# Refining a minibinder against a LysR substrate-binding domain

The target is a LysR substrate-binding domain-containing protein from an unclassified Oleiphilus.

Target sequence: MANGQLDLALNVVEVDKANFYQQVLKEIDFCVLMNVRHPLANKKRLSLDEYVSYPYIKIIVPEFNENHVKDEPILFKHGFSRRVAFETSNMHTAMSCLTTTDYLMLGGSAMSTQALAEQGLTSALLPEEIEFPPFNYKMIWHQRQNKPAEHQWFRSLVLRELMALAQK

Starting binder: SRRFGNFIVIIDEEFLRLFPRLRELVRELRRISREGKFDREAFRRALRRLLSFAFDNGLKNIPIDFRFR

Structure prediction before any mutation:
């Protein structure tokens, strides 16, 4: 993204630079991911006690605003703390570790139940006490690409196709 | 007429290894993008198939990047 080689990106990253435009395509809610055999796998929503009862994998997404998912103030308010077993920026490593341990991971509620199950995973809703704002899947482009007609056509095409798919 | 839509599709190779069907769809978009006469309708249909696959499998938060020529 920041290397100047991209003309259009579809991603969840935050861009702090003033010379980039962004358009939100979809809001994604947070959830808790775990393997299908996890002791909590049958829960639709975790209680706050359950949410902190197992270690977490922290997935590091470059340029993602980590302050968006800070739960420490909420947990401290209720007398809890959460443990992080390890951090990784490699999604394959994170998912492989989820399928072989009782670790949990915060993620987006974008994958269907069926798609998760094919990966050996399931999800649960956050405790009601934890209210993360949704994170955004968006189009991102440099301001010099805003007016050229070919780029406008391409952005309109992507938006139109995504909107059509979202209505199904 | 002027050539529009000479695009390079960039996606994380790790996701392509996880989802072979996603790999096929990206290859098709790249092929259409490299053709000497850019077929807008073929590109649109291939893009819809890619996006539809991503939505059906909850992959809509996969980074997909495009570069114009």
């Amino acid at each position: 993204m920041a290397n100047g080689q991209l003309d259009l990106a579809l991603n969840v990253v935050e861009v702090d630079k003033a010379n980039f435009y962004q358009q939100v395509l979809k809001e994604i809610d947070f959830c808790v991911l775990m393997n299908v055999r996890h002791p909590l796998a049958n829960k639709k929503r975790l209680s706050l006690d359950e949410y902190v009862s197992y270690p977490y994998i922290k997935i590091i997404v470059p340029e993602f605003n980590e302050n968006h998912v800070k739960d420490e103030p909420i947990l401290f308010k209720h007398g809890f703390s959460r443990r992080v077993a390890f951090e990784t920026s490699n999604m394959h490593t994170a998912m492989s570790c989820l399928t072989t341990t009782d670790y949990l991971m915060l993620g987006g509620s974008a994958m269907s139940t069926q798609a998760l199950a094919e990966q050996g995973l399931t999800s649960a809703l956050l405790p009601e006490e934890i209210e993360f704002p949704p994170f955004n899947y968006k189009m991102i482009w440099h301001q010099r690409q805003n007016k050229p007609a070919e780029h406008q056509w391409f952005r309109s095409l992507v938006l139109r196709e995504l909107m059509a798919l979202a209505q199904k | 007429s002027r050539r529009f839509g000479n695009f390079i599709v960039i996606i994380d190779e790790e996701f392509l290894r996880l989802f072979p069907r996603l790999r096929e769809l990206v290859r098709e978009l790249r092929r259409i993008s490299r053709e000497g006469k850019f077929d807008r309708e073929a590109f649109r249909r291939a893009l819809r198939r890619l996006l539809s696959f991503a939505f059906d499998n909850g992959l809509k938060n996969i980074p997909i990047d495009f570069r114009f020529r």

All structures and effects on binding described here are computed, and none has been tested experimentally.

## 1. What does S52R do in the binder's third helix?

Result: The modelled interface is about as good as before. Serine and arginine both rest against the target's L165, so the longer, charged side chain finds no new partner. The starting binder stays.

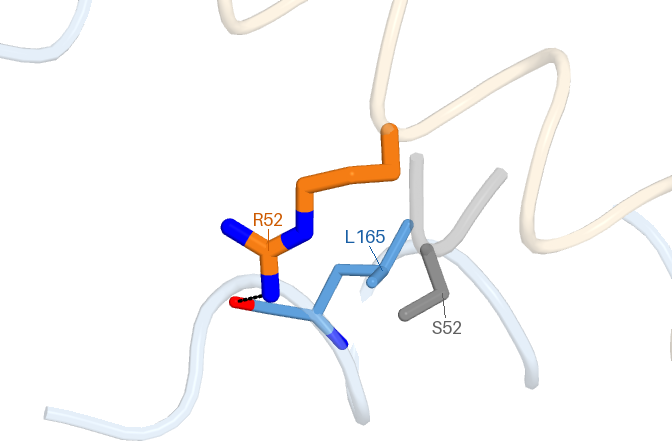
S52R beside target L165, with the old side chain in gray, the new one in orange and the target's residues in blue. Only one of the repeated predictions is pictured each time, with dashes for its possible hydrogen bonds; only those that persist from model to model count as bonds in the text.

## 2. Does R3K matter near the binder's N terminus?

Result: There is no appreciable predicted change. Lysine keeps the positive charge and, like arginine, only grazes the target's E150 from this loop. The substitution is not kept.

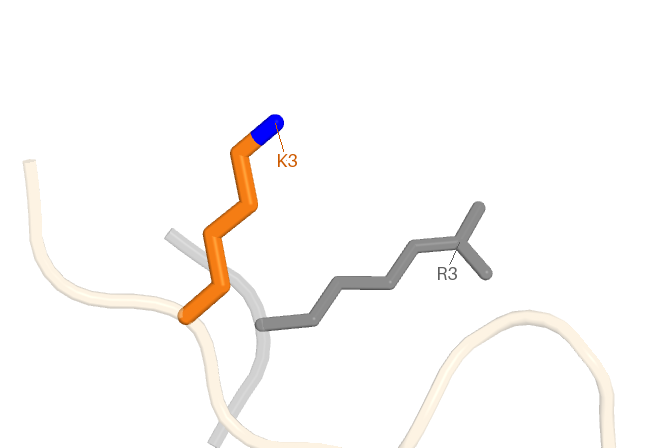
R3K, with no target residue close enough to be drawn.

## 3. What happens with R3D, F4D and N61H together?

Result: The prediction stays roughly level, and the trio is set aside. Binder F4 gives up its packing on the target's E150, while positions 3 and 61 had only glancing contacts to lose. None of the new side chains holds a steady contact, suggesting that this design depends little on these loop residues.

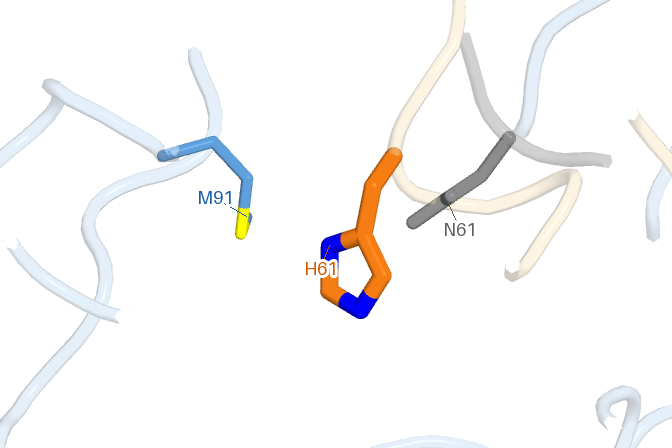
N61H and target M91, with the old binder laid onto the new pose.

## 4. How does the charge reversal R3E fare?

Result: It brings neither a predicted gain nor a loss. Glutamate might be repelled by the target's E150, but it hardly reaches that residue, which probably explains why charge matters so little here. The starting binder remains the best design so far.

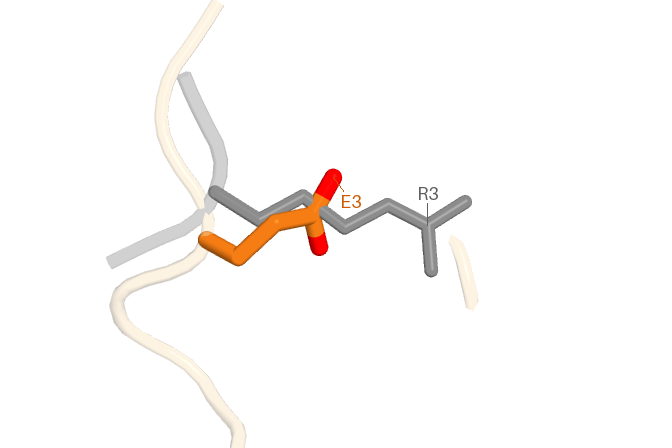
R3E, with no target residue near enough to show.

## 5. What does D65E do in the binder's second strand?

Result: The modelled interface improves greatly, and this becomes the best design so far. Position 65 lies between I64 and F66, whose backbones pair with a target strand. Aspartate packed against the target's L6 and A9, whereas glutamate, one methylene longer, merely brushes L8 and A9.

These local contacts do not explain the gain. Farther away, binder E14 picks up packing on target M91 and M95 and a hydrogen bond to H92, so the binder may be seated differently.

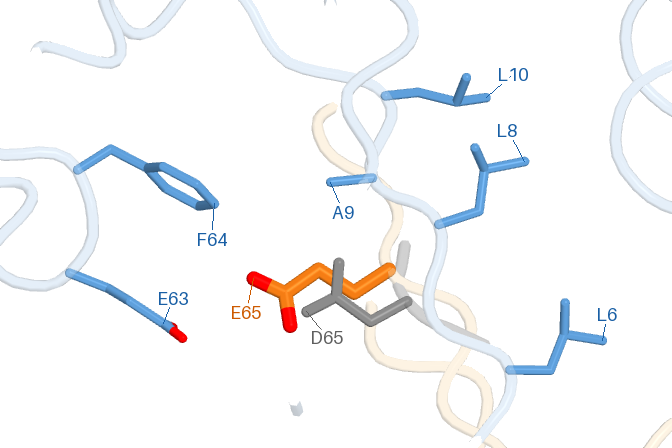
D65E among target L6, L8, A9, L10, E63 and F64.

## 6. What comes of combining L47M, F55L and E65P?

Result: The predicted loss is large, and D65E alone remains the best design so far. In that design, L47 sits against target L157 and V158, and F55 against L165 and A166. The variant cannot be placed reliably, so its contacts are unknown. Proline lacks a backbone NH and could distort the pairing strand, but the three effects cannot be separated.

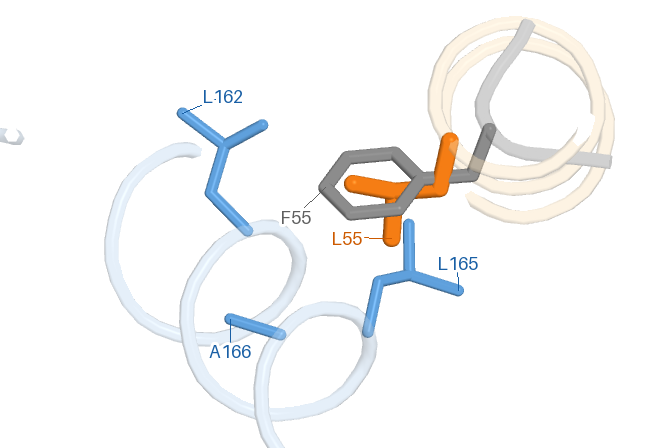
F55L near target L162, L165 and A166, with the variant laid onto the earlier design's pose.

## 7. How does F55M on its own affect the third helix's contacts?

Result: The modelled interface deteriorates, so phenylalanine stays. The ring packed on target L165 and A166, while the flexible methionine touches K26, L162 and L165. Binder E14 also loses contacts with target M91 and H92. The ring may help hold this particular pose, since methionine has no shortage of local partners.

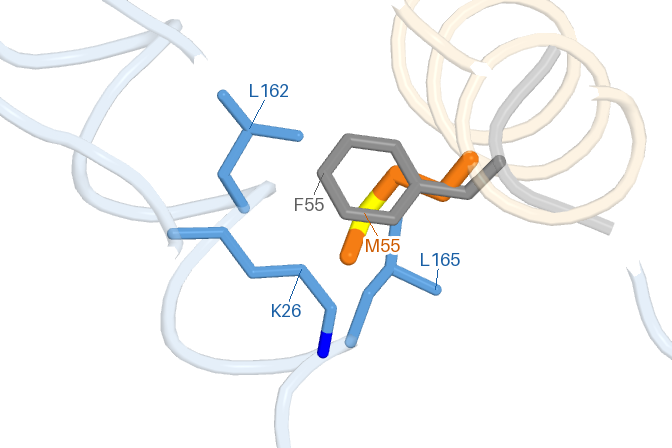
F55M with target K26, L162 and L165, the old binder laid onto the new pose.

## 8. What does N61F do in the loop before the second strand?

Result: This is a predicted loss, and it is not carried forward. Asparagine packed on target K26, I28 and Y137 and hydrogen-bonded to the backbone of S109. Phenylalanine reaches V12, I28, A110 and Y137 but cannot make that bond, and binder E14 loses contacts too. With the loop otherwise unchanged, greasy packing apparently fails to compensate.

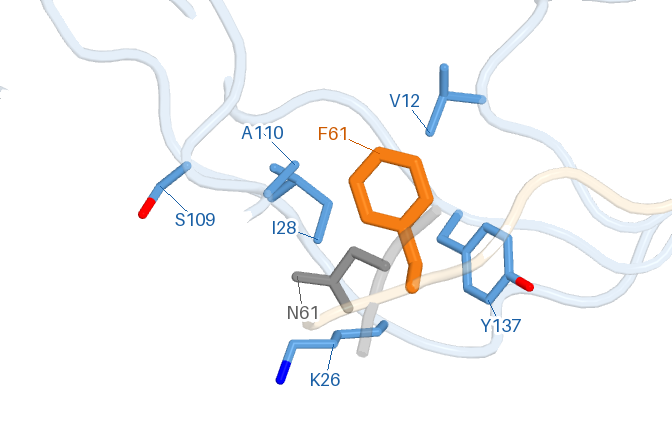
N61F amid target V12, K26, I28, S109, A110 and Y137.

## 9. Does N57Q matter at the end of the third helix?

Result: The modelled interface deteriorates sharply, and asparagine stays. The longer amide turns a glancing touch on target A115 into packing, which hardly explains a loss. The damage may lie elsewhere, as binder E14 gives up its packing on target M91 and M95 and its hydrogen bond to H92.

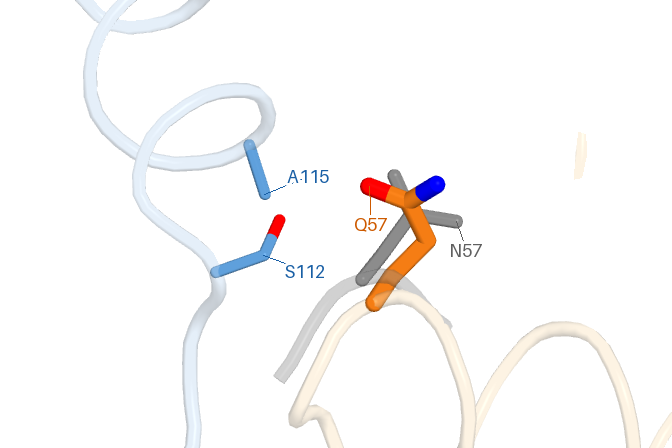
N57Q by target S112 and A115, with the old binder laid onto the new pose.

## 10. What do F4W, R48L and G58V do as a set?

Result: A large predicted loss rules the set out. The binder shifts, and W4 keeps only target W153 of F4's two partners, dropping E150. L48 packs on L165 but forfeits arginine's salt bridge to E161. V58 meets I28 and Y137, losing glycine's backbone hydrogen bond with S112. Either lost polar contact could matter, though no substitution is isolated.

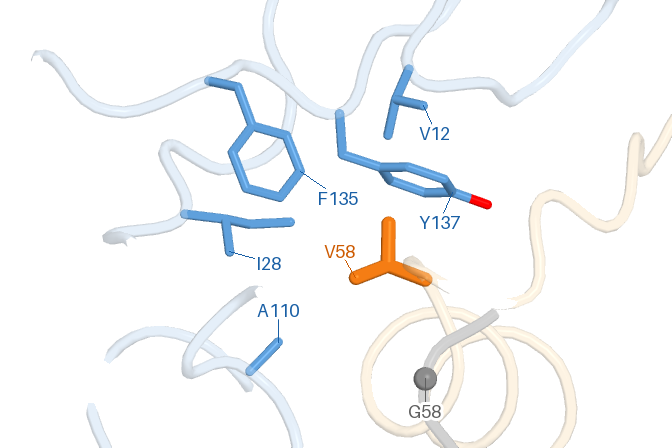
G58V near target V12, I28, A110, F135 and Y137, with the old binder laid onto the new pose.

## 11. How does E65L play out on the pairing strand?

Result: The modelled interface gets much worse, so glutamate stays. Leucine packs on target L6 and A9, much as aspartate did, but the pose moves and binder E14 loses its hydrogen bond to target H92. Closer packing here does not appear to be what counts, and the local contacts leave glutamate's advantage unexplained.

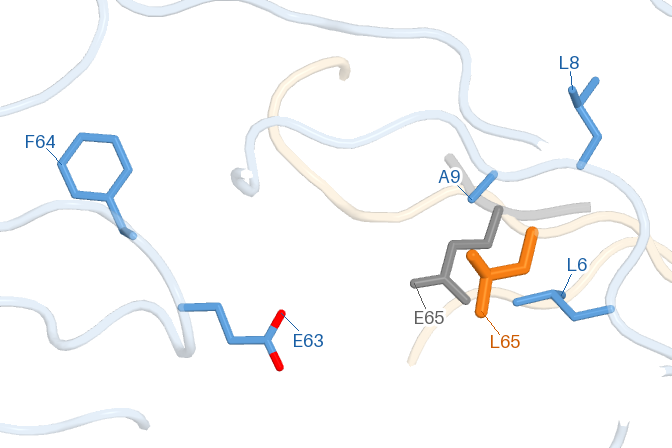
E65L alongside target L6, L8, A9, E63 and F64.

## 12. What is the joint effect of K60P, N61F and F66W?

Result: The trio brings a predicted gain and joins D65E in the best design so far. Where lysine skimmed target A110 and Y137, P60 packs on I28 and Y137. F61 trades asparagine's contacts for V12, G107, G108 and F135. W66 keeps the packing on L8 and F154, drops L10 and adds a backbone hydrogen bond with D7.

N61F alone was a predicted loss, so its companions matter. Proline may shape the loop to seat the ring differently, but neither it nor tryptophan is tested alone. The gain also comes despite binder E14 losing contact with target H92 and M95.

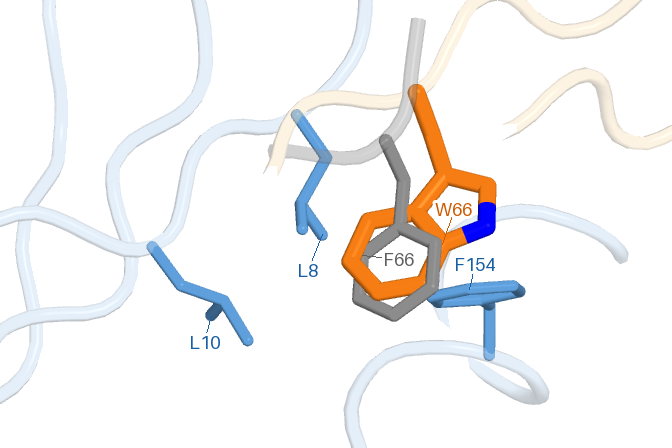
F66W against target L8, L10 and F154.

## 13. What does N57Q do in this background?

Result: This time the modelled interface holds about steady, and the substitution is not adopted. Both amides pack on target A115. Binder E14 slips off target M91, but it has already lost its H92 and M95 contacts, so there may be less to disturb than in design 9.

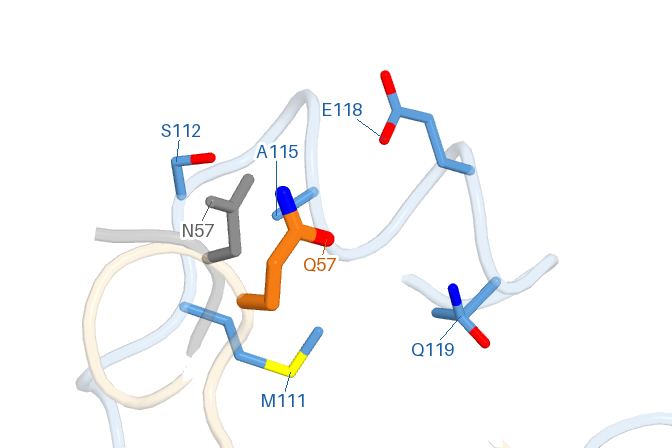
N57Q with target M111, S112, A115, E118 and Q119.

## 14. And how does F55M fare with the altered loop?

Result: No real change is predicted, so F55 stays. The ring now lies against target K26, Y137 and L162, and methionine keeps the first two. Compared with design 7, this suggests that the need for a ring depends on how the binder sits.

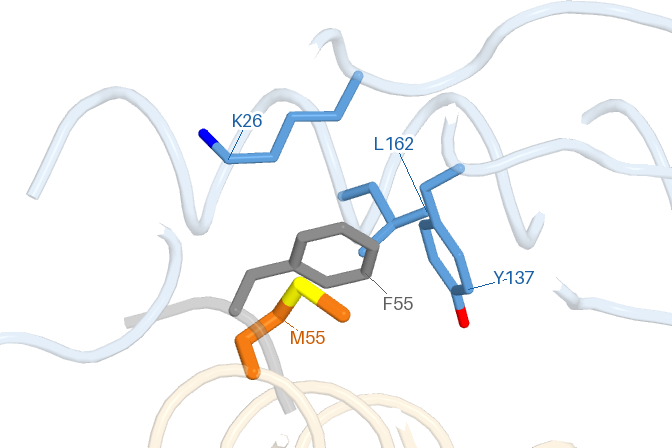
F55M next to target K26, Y137 and L162.

## 15. What does L18K do in the binder's first helix?

Result: A predicted loss follows, and leucine is retained. It lightly touched target H92 and M95, whereas lysine packs on H92. Meanwhile, binder E14 and F15 lose their hold on target M91. A charged side chain may be a poor neighbour for this methionine-rich patch.

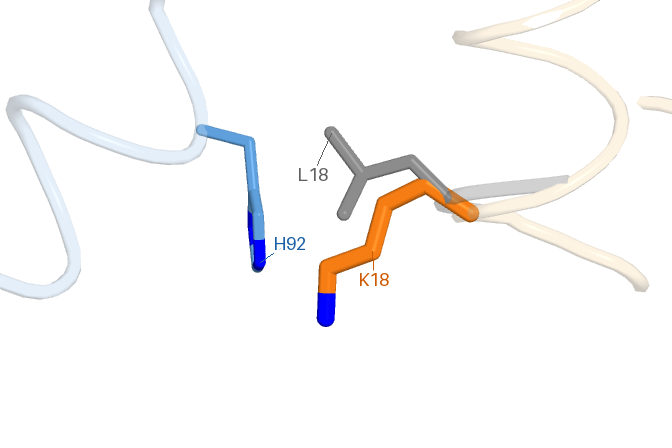
L18K and target H92, with the old binder laid onto the new pose.

## 16. What does the hydroxyl of F19Y change?

Result: The modelled interface improves, and F19Y is added to the best design so far. In the loop after the first helix, phenylalanine rested on target Q119. Tyrosine instead packs on M91 and H92 and hydrogen-bonds to the M91 backbone, which plausibly anchors the ring.

It takes over from binder E14 and F15, which leave M91. Binder N57 also gains a hydrogen bond to target H92, and the D56 backbone gains one to Q119.

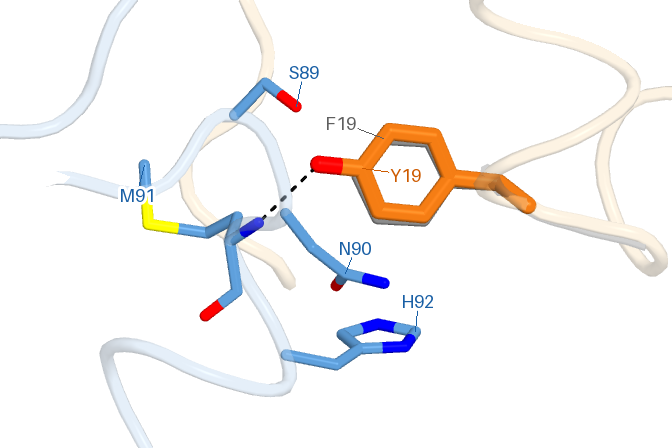
F19Y near target S89, N90, M91 and H92, with the old binder laid onto the new pose.

## 17. How does R44N affect the third helix's contacts?

Result: The predicted loss is large, so arginine stays. Its long side chain packed on target L157 and E161 and formed a salt bridge with E161. Short, neutral asparagine only grazes L157, R160 and E161, so both reach and charge probably matter.

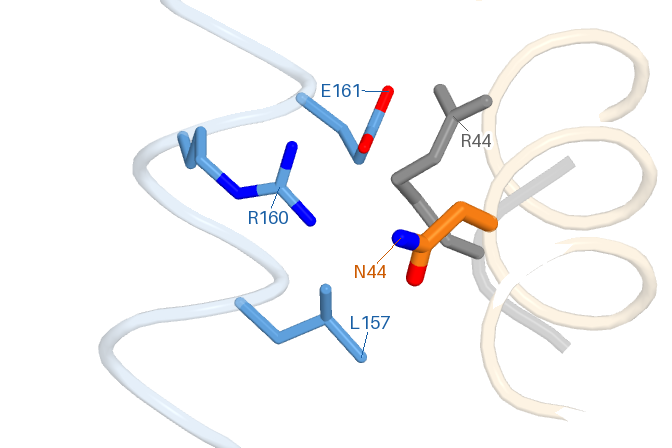
R44N facing target L157, R160 and E161.

## The best design overall

Design 16 comes out on top, with a confidently modelled interface and a large predicted gain over the start. It carries F19Y, K60P, N61F, D65E and F66W.

Final binder: SRRFGNFIVIIDEEFLRLYPRLRELVRELRRISREGKFDREAFRRALRRLLSFAFDNGLPFIPIEWRFR

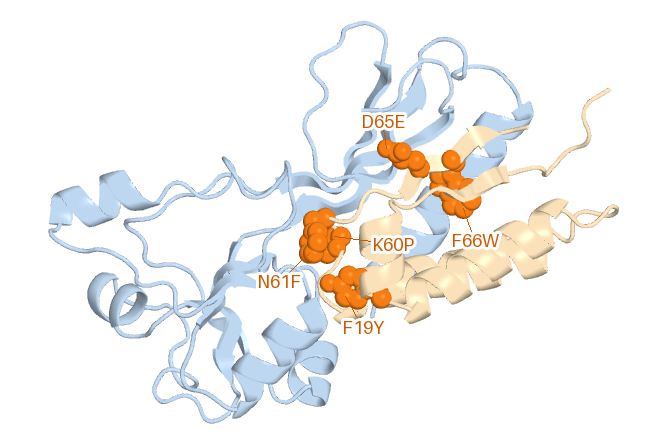
The final complex, with the target in pale blue, the binder in pale orange and the side chains that differ from the start as orange spheres.

## What this target wants from a binder

The predictions favor hydrophobic cover for the target's helical surface from W153 to L162, supplied by binder F4, F7, F38, F43, L47, L51, W66 and F68, though most are never varied alone. Beside it, target E161 pairs with binder R44 and R48, with the evidence for a long, positive side chain clearest at 44.

They also favor a binder strand, I64 to F68, whose backbone bonds to target D7, L8 and L10, with glutamate at 65. Before that strand, binder P60 covers target I28, A110 and Y137, and F61 ends up against target V61 and M91. The pair is favored only as tested, together with W66. At target M91 and H92, the preference is for binder Y19, a ring that can also hydrogen-bond.

The modelled results argue against asparagine at binder position 44, lysine at 18, leucine at 65 and N61F by itself. F55 and N57 are best left alone, since the replacements tried are neutral or harmful depending on the background. The changes at 3 and 52 make little predicted difference.